The target was a PTS EIIB type-4 domain-containing protein from the Terrabacteria group, and the sequence used may be a single domain of it. Its binding site was a largely hydrophobic helical patch bordered by loops carrying polar and charged residues.

Target sequence: MGITVLRCDDRLIHGQCIVKVLNDYKIDYIILVDAFTASNPVMSNIYKMSVPPNVHLDVASAQSAIALIEQAEESSERTLVLVKDPIIALKLQKNCTVLPKALNIGPMSNRKGTKKATYFSYLLDSEAAACEELHAMGIRVYFQQVPGEKEMEWKEAF

Starting nanobody (VHH): DVQLVESGGGLVQPGGSLRLSCAASGFTFRILGEGWFRQAPGKEREFIGSIHVANGSTFYAVSEKGRFTISRDNSKNTLYLQMNSLRPEDTAVYYCAAVTEIGGILYPYWGQGTLVTVSS

The predicted pose of the binder on its target:
């Protein structure tokens, strides 16, 4: 089964989209990659307690996530790798060859300095640069808020 | 914003006990979790344990040796740390931390700390 999807959503598992993502992809396991969250046990424990009973979740830094991703690729579980932004996704794709050659960009909030990419996703210049580098590496970067909705390719949005 | 105020620190003899409090004010319905940390002189901040507000589940750092207990009074928005069998090595500034949620995004908050000194 292995890694089903690499997804970017800056609300991680507390946004509106996660239930549909988990159900439609039949996710058993989440690897949440965020160094700040991994270093904050109060936040990590909240995330672990917030998943549905049939799903388990690990929080990791980009470095510690590599072993988890490699183990998950070999497992019978269906795994979501979840990141807050495409900069983290770029780090993962550079250092982990078993990931799908795709990045789904879900909701990204409107923050100071962002530019609108789609109606649900806003990117900083640094985040857009990471997406462009991913694209140049042959990684499919596409915007999709939830499974079943139209996919918009990176080159169409930017 | 959430404001966190620690109290109950002070001087205590080895083997003694202290109960620390952390009173939270502000947007109380948005606190998802709270925890205790400490920082001894010259050392990095150390996690002690945490509590999930809605269900009361607690989690303690491996280094905690059963001497500390975390509890919360949700009606008073107050987090507690009961410390027993205190040792000189427990001398530190103790901080409470909270995590809130706004629009699906989690935000950490810290108190200013309360000093605990364990000495003869």
């Amino acid at each position: 089964m292995g890694i089903t999807v690499l997804r970017c959503d800056d609300r991680l598992i507390h946004g509106q989209c996660i239930v549909k993502v988990l159900n439609d992809y039949k996710i058993d396991y989440i690897i949440l990659v965020d160094a700040f969250t991994a270093s904050n046990p109060v936040m990590s424990n909240i995330y672990k307690m917030s998943v549905p009973p049939n799903v388990h979740l690990d929080v990791a830094s980009a470095q510690s996530a590599i072993a988890l991703i490699e183990q998950a690729e070999e497992s019978s579980e269906r795994t979501l790798v979840l990141v807050k932004d495409p900069i983290i996704a770029l780090k993962l794709q550079k250092n982990c060859t078993v990931l799908p050659k795709a990045l789904n960009i879900g909701p990204m909030s409107n923050r100071k300095g962002t530019k609108k990419a789609t109606y649900f996703s806003y990117l900083l210049d640094s985040e857009a640069a990471a997406c462009e580098e991913l694209h140049a590496m042959g990684i499919r970067v596409y915007f999709q808020q939830v499974p079943g909705e139209k996919e918009m390719e990176w080159k169409e949005a930017f | 914003d959430v404001q966190l105020v620690e109290s109950g620190g002070g001087l205590v003899q080895p083997g003694g006990s202290l109960r620390l409090s952390c009173a939270a004010s502000g947007f109380t319905f948005r606190i998802l979790g709270e925890g205790w940390f400490r920082q001894a002189p010259g050392k990095e901040r150390e996690f002690i344990g945490s509590i999930h507000v809605a269900n009361g589940s607690t989690f303690y750092a491996v280094s905690e040796k059963g001497r500390f207990t975390i509890s919360r009074d949700n009606s008073k928005n107050t987090l507690y740390l009961q410390m027993n069998s205190l040792r000189p090595e427990d001398t530190a500034v103790y901080y409470c931390a909270a995590v809130t949620e706004i629009g699906g995004i989690l935000y950490p908050y810290w108190g200013q700390g309360t000093l605990v000194t364990v000495s003869s």

Numbering is sequential along each chain and follows no antibody scheme. Every structure described here, like every gain, loss or unchanged result, was a computational estimate rather than a measurement.

In the starting model, the nanobody's three CDRs gathered around target Val42, Met43, Ile46 and Met49, while framework Phe37 and Phe47 covered target Pro41. Binder Ser50 hydrogen-bonded to target Asn45, and the backbone of binder Gly103 to target Arg11. Each mutant changed one binder residue and was compared with the current lead, initially the starting design.

The mutation L32A shortened a CDR1 leucine that rested against target Ile46. The mutant ranked far lower and could not be placed on the target with confidence. Alanine probably lacked the reach to cover Ile46, leaving a gap in the hydrophobic center of the interface.

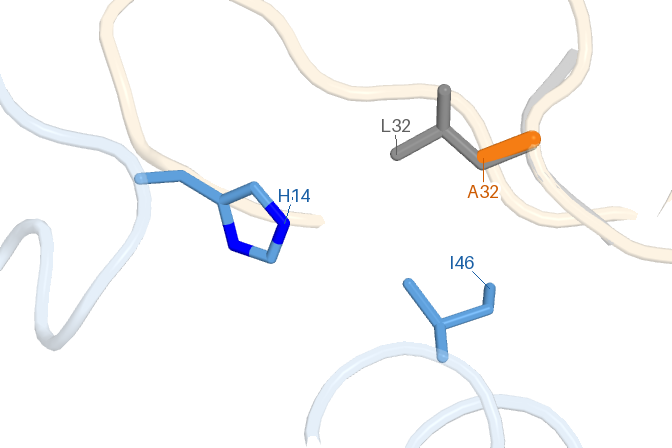
L32A is overlaid on the earlier design's pose near target His14 and Ile46, with the old side chain in gray, the new one in orange and target residues in blue. The close-ups each come from a single predicted structure, whose polar contacts are dashed; a bond that most other predictions lack is treated as absent in the text.

In CDR2, S57R replaced a serine that only grazed target Met49. The ranking stayed about the same, and the mutation was not kept. Arg57 did lie against Met49, but the added contact may have been offset by the cost of ordering a long, flexible side chain.

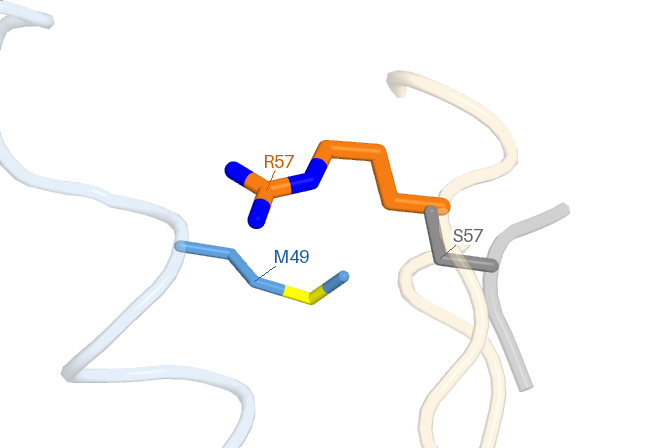
S57R is shown beside target Met49.

E34W put tryptophan in place of a CDR1 glutamate in marginal contact with target Val42. This mutant was predicted to bind far worse. No reliable pose emerged, possibly because the large, rigid indole could not fit beside Val42.

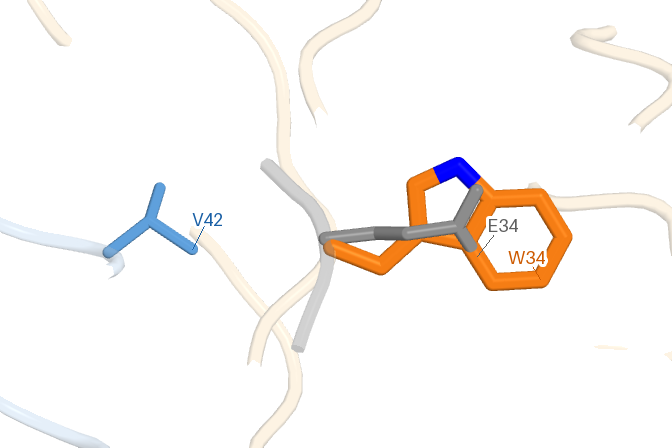
E34W is superimposed on the earlier design's pose next to target Val42.

H52L exchanged the CDR2 histidine lying against target Ile46 and Met49 for leucine. Predicted binding was essentially unchanged, so histidine stayed. Leu52 met the same target residues, suggesting that a suitably shaped nonpolar side chain could stand in for the ring.

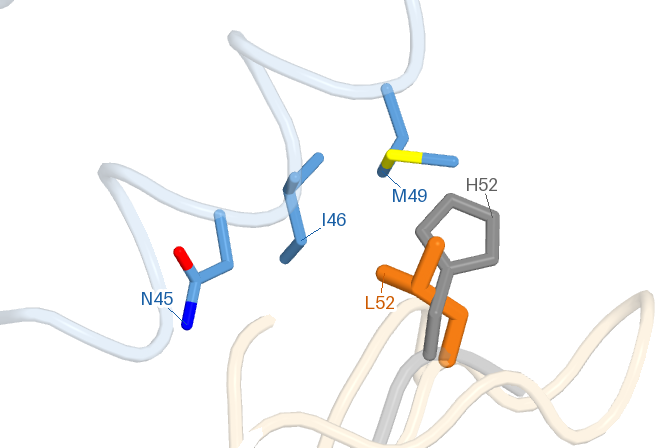
H52L is shown with target Asn45, Ile46 and Met49.

G35V added a branched side chain to a CDR1 glycine at the fringe of target Val42. The result ranked far below the current lead, with no dependable binding pose. Valine may have crowded either the target or the neighboring binder side chains that cradled Val42.

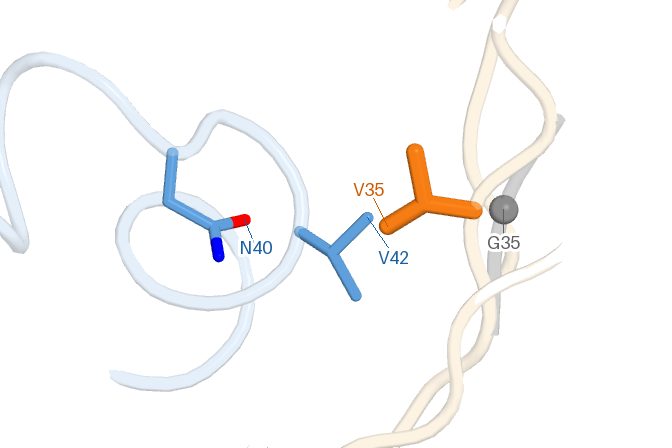
G35V is laid onto the earlier design's pose near target Asn40 and Val42.

E34F substituted phenylalanine for binder Glu34, which only brushed target Val42. Predicted binding was far worse, and the model gave no trustworthy arrangement of the complex. Together with the tryptophan result, this suggested that the position had little room for an aromatic ring.

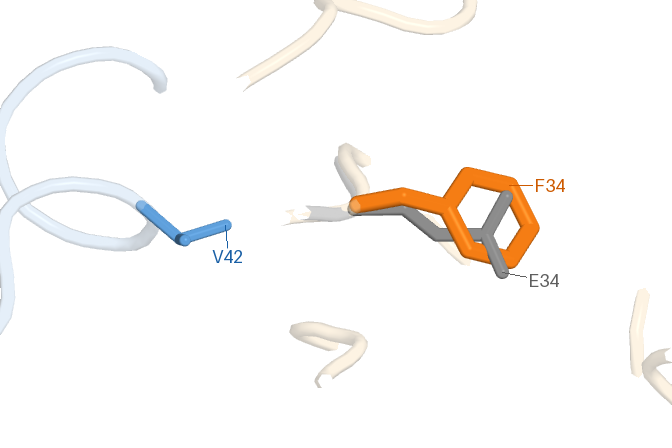
E34F is overlaid on the earlier design's pose beside target Val42.

G33L introduced leucine at a CDR1 glycine that lightly touched target Val42 and Ile46. It ranked far lower, and its placement on the target was uncertain. Glycine probably let the loop lie close to the helix or adopt a shape that leucine could not, so sparse contact had not necessarily meant spare room.

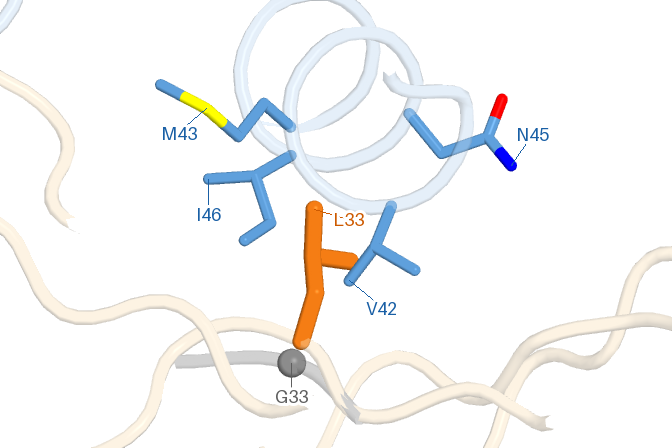
G33L is superimposed on the earlier design's pose with target Val42, Met43, Asn45 and Ile46.

In CDR3, G104P placed proline at a glycine that skimmed target Arg11 and His14. The mutant was predicted to bind worse. Pro104 gained contact with target Asp10, but the backbone hydrogen bond from binder Gly103 to target Arg11 disappeared, as did the packing of binder Leu106 against target Ile46. Proline's restricted backbone likely reshaped the loop, costing more than the new contact returned.

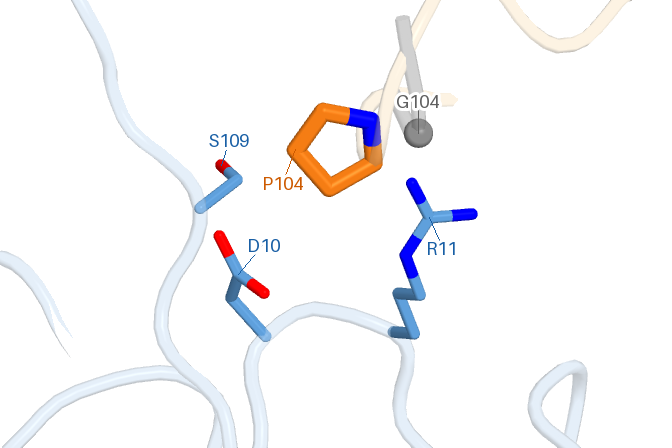
G104P is shown with target Asp10, Arg11 and Ser109, the old binder laid onto the new pose.

E34M changed binder Glu34, with its slight contact to target Val42, to methionine. This mutant ranked higher and became the current lead. Met34 also only grazed Val42, so the contacts did not explain the gain. Plausibly, methionine removed a charge from beside a hydrophobic surface while remaining slim and flexible enough to fit where the aromatic rings had not.

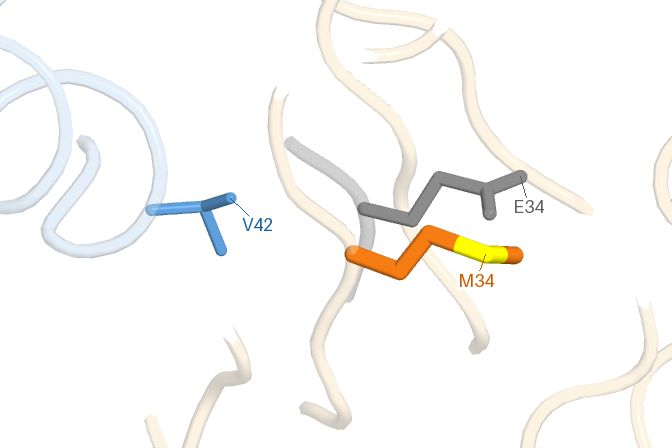
E34M is shown next to target Val42.

F59G removed a CDR2 ring that, in the current lead, lay across target Asn45 and Met49. The design ranked far lower and yielded no convincing pose. Losing the side chain probably uncovered that part of the helix, and glycine may also have loosened the binder's backbone.

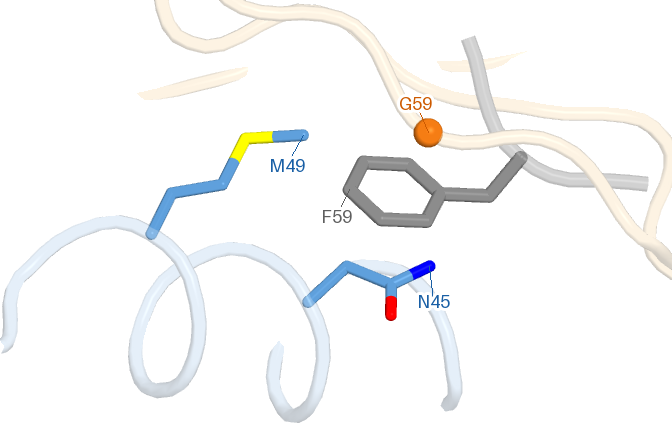
F59G is shown with target Asn45 and Met49.

I105H replaced a CDR3 isoleucine that scarcely reached target Asp10. The mutant was predicted to bind better, and the mutation joined E34M in the current lead. His105 settled against target Asp10 and Arg11. A compact polar ring likely suited this charged loop better than a branched hydrocarbon did.

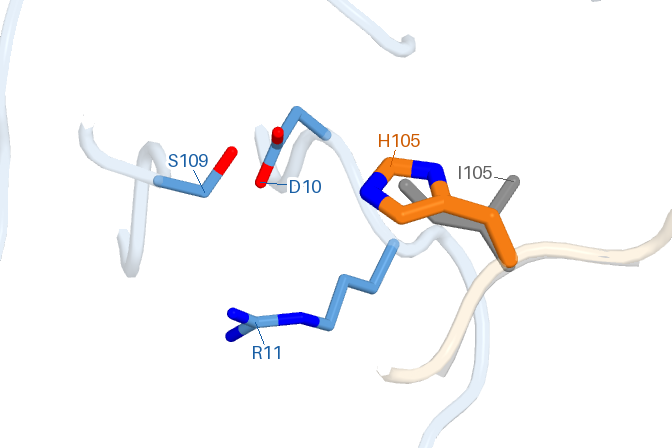
I105H is shown near target Asp10, Arg11 and Ser109.

H52N put asparagine in place of the binder histidine covering target Ile46 and Met49. It ranked far below the current lead. Asn52 lost the packing against Ile46 and retained only a glancing contact with Met49. Since leucine had been tolerated here, asparagine was probably too small and too polar to cover this hydrophobic surface.

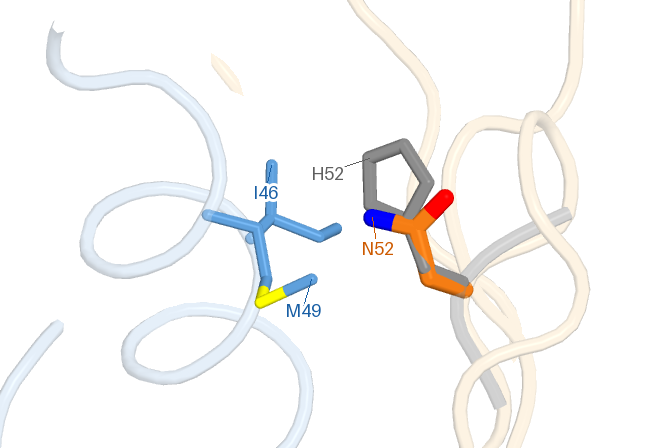
H52N is shown beside target Ile46 and Met49.

H105R swapped the binder histidine resting on target Asp10 and Arg11 for arginine. Binding was predicted to be far worse. Arg105 held no consistent contact with the target, and binder Phe59 lost its packing against target Met49. Although arginine could in principle pair with Asp10, its length and repulsion from neighboring target Arg11 may have kept it from settling.

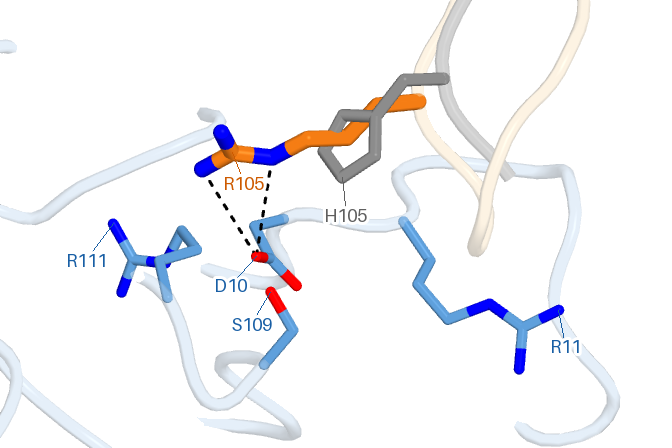
H105R is shown with target Asp10, Arg11, Ser109 and Arg111.

N55S shortened a CDR2 asparagine at the edge of target Met49. The mutant ranked higher and became the current lead, carrying E34M and I105H with it. Ser55 touched Met49 just as lightly, leaving the gain unexplained by its contacts. Serine may simply have suited the turn of the loop better.

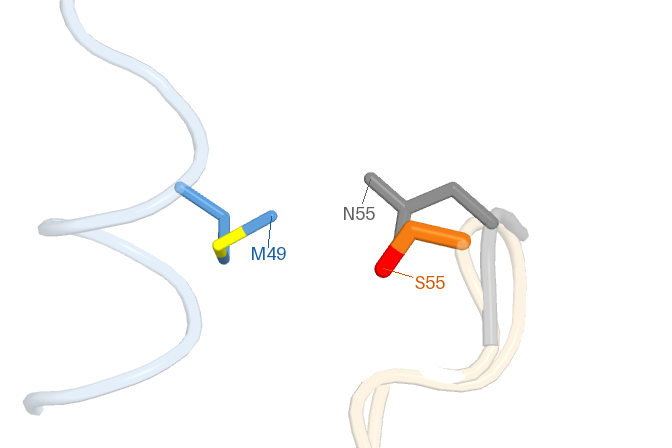
N55S is shown near target Met49.

H52I placed isoleucine where binder His52 met target Ile46 and Met49. This design ranked far lower. Ile52 kept those contacts and binder Leu106 gained one with target His14, but binder His105 lost a hydrogen bond to target Asp10 that was present in the current lead. Isoleucine branches closer to the backbone than leucine and may have shifted how the binder sat, although the leucine mutant had been tested in an earlier background.

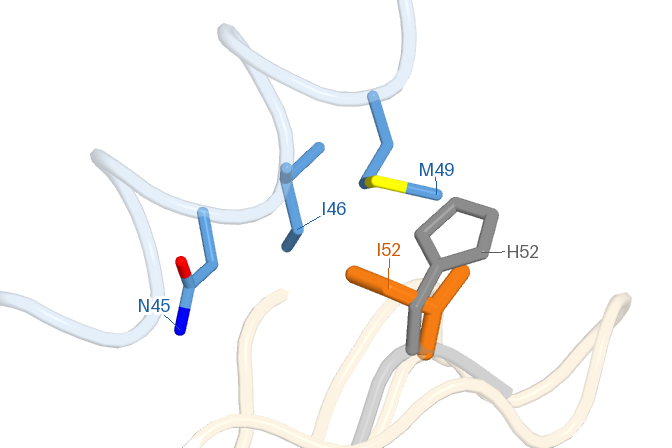
H52I is shown alongside target Asn45, Ile46 and Met49.

F59L traded the binder ring spanning target Asn45 and Met49 for leucine. The mutant was predicted to bind worse and was set aside. Leu59 still met Asn45 but no longer packed against Met49, and binder Ser50 lost its hydrogen bond to Asn45, while binder Leu106 gained contact with target His14. Leucine seemed to preserve only part of the coverage that phenylalanine gave and glycine had removed entirely.

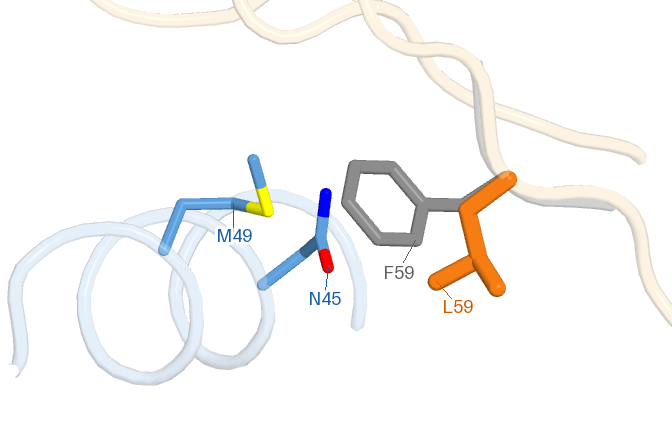
F59L is shown beside target Asn45 and Met49.

The best design overall combined E34M, N55S and I105H. It ranked far higher than the starting nanobody, and its interface was predicted with confidence.

Final sequence: DVQLVESGGGLVQPGGSLRLSCAASGFTFRILGMGWFRQAPGKEREFIGSIHVASGSTFYAVSEKGRFTISRDNSKNTLYLQMNSLRPEDTAVYYCAAVTEIGGHLYPYWGQGTLVTVSS

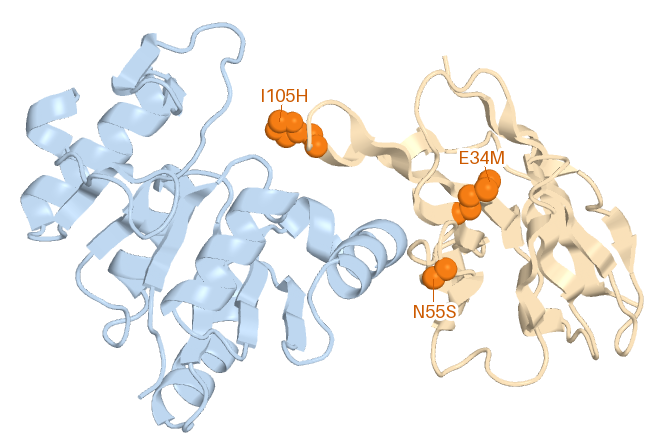
The whole final complex is shown with the target in pale blue, the binder in pale orange and the side chains that differ from the start as orange spheres.

The predictions favored a binder that covered the target's helical patch with closely fitted, mostly hydrophobic side chains. Binder Leu32, His52, Val99 and Leu106 surrounded target Ile46, with Leu106 also reaching target Met43 and Tyr47. Binder Phe37 and Phe47 covered target Pro41, and binder Pro108 met target Phe36 and Met43. Of these binder positions, only 32 and 52 were varied, so the importance of the others rested on modelled contacts alone. Position 32 favored leucine's reach over alanine, and position 52 accepted histidine or leucine. Position 59 favored a broad aromatic ring over target Asn45 and Met49, beside the hydrogen bond from binder Ser50.

At the target's charged loop, the predictions favored histidine at binder position 105, which lay against target Asp10 and Arg11 and hydrogen-bonded to Asp10 in the final model. They also favored keeping binder Gly104 beside the backbone hydrogen bond from Gly103. Lightly contacting binder positions mattered too, with flexible, uncharged methionine preferred at 34 and small, polar serine at 55.

The changes to avoid in the binder, according to these models, were bulky replacements for Gly33 or Gly35, aromatic rings at 34, smaller side chains at 32 or 59, asparagine or isoleucine at 52, proline at 104 and arginine at 105. An added contact was not enough to improve predicted binding, particularly when an existing hydrogen bond was lost along with it.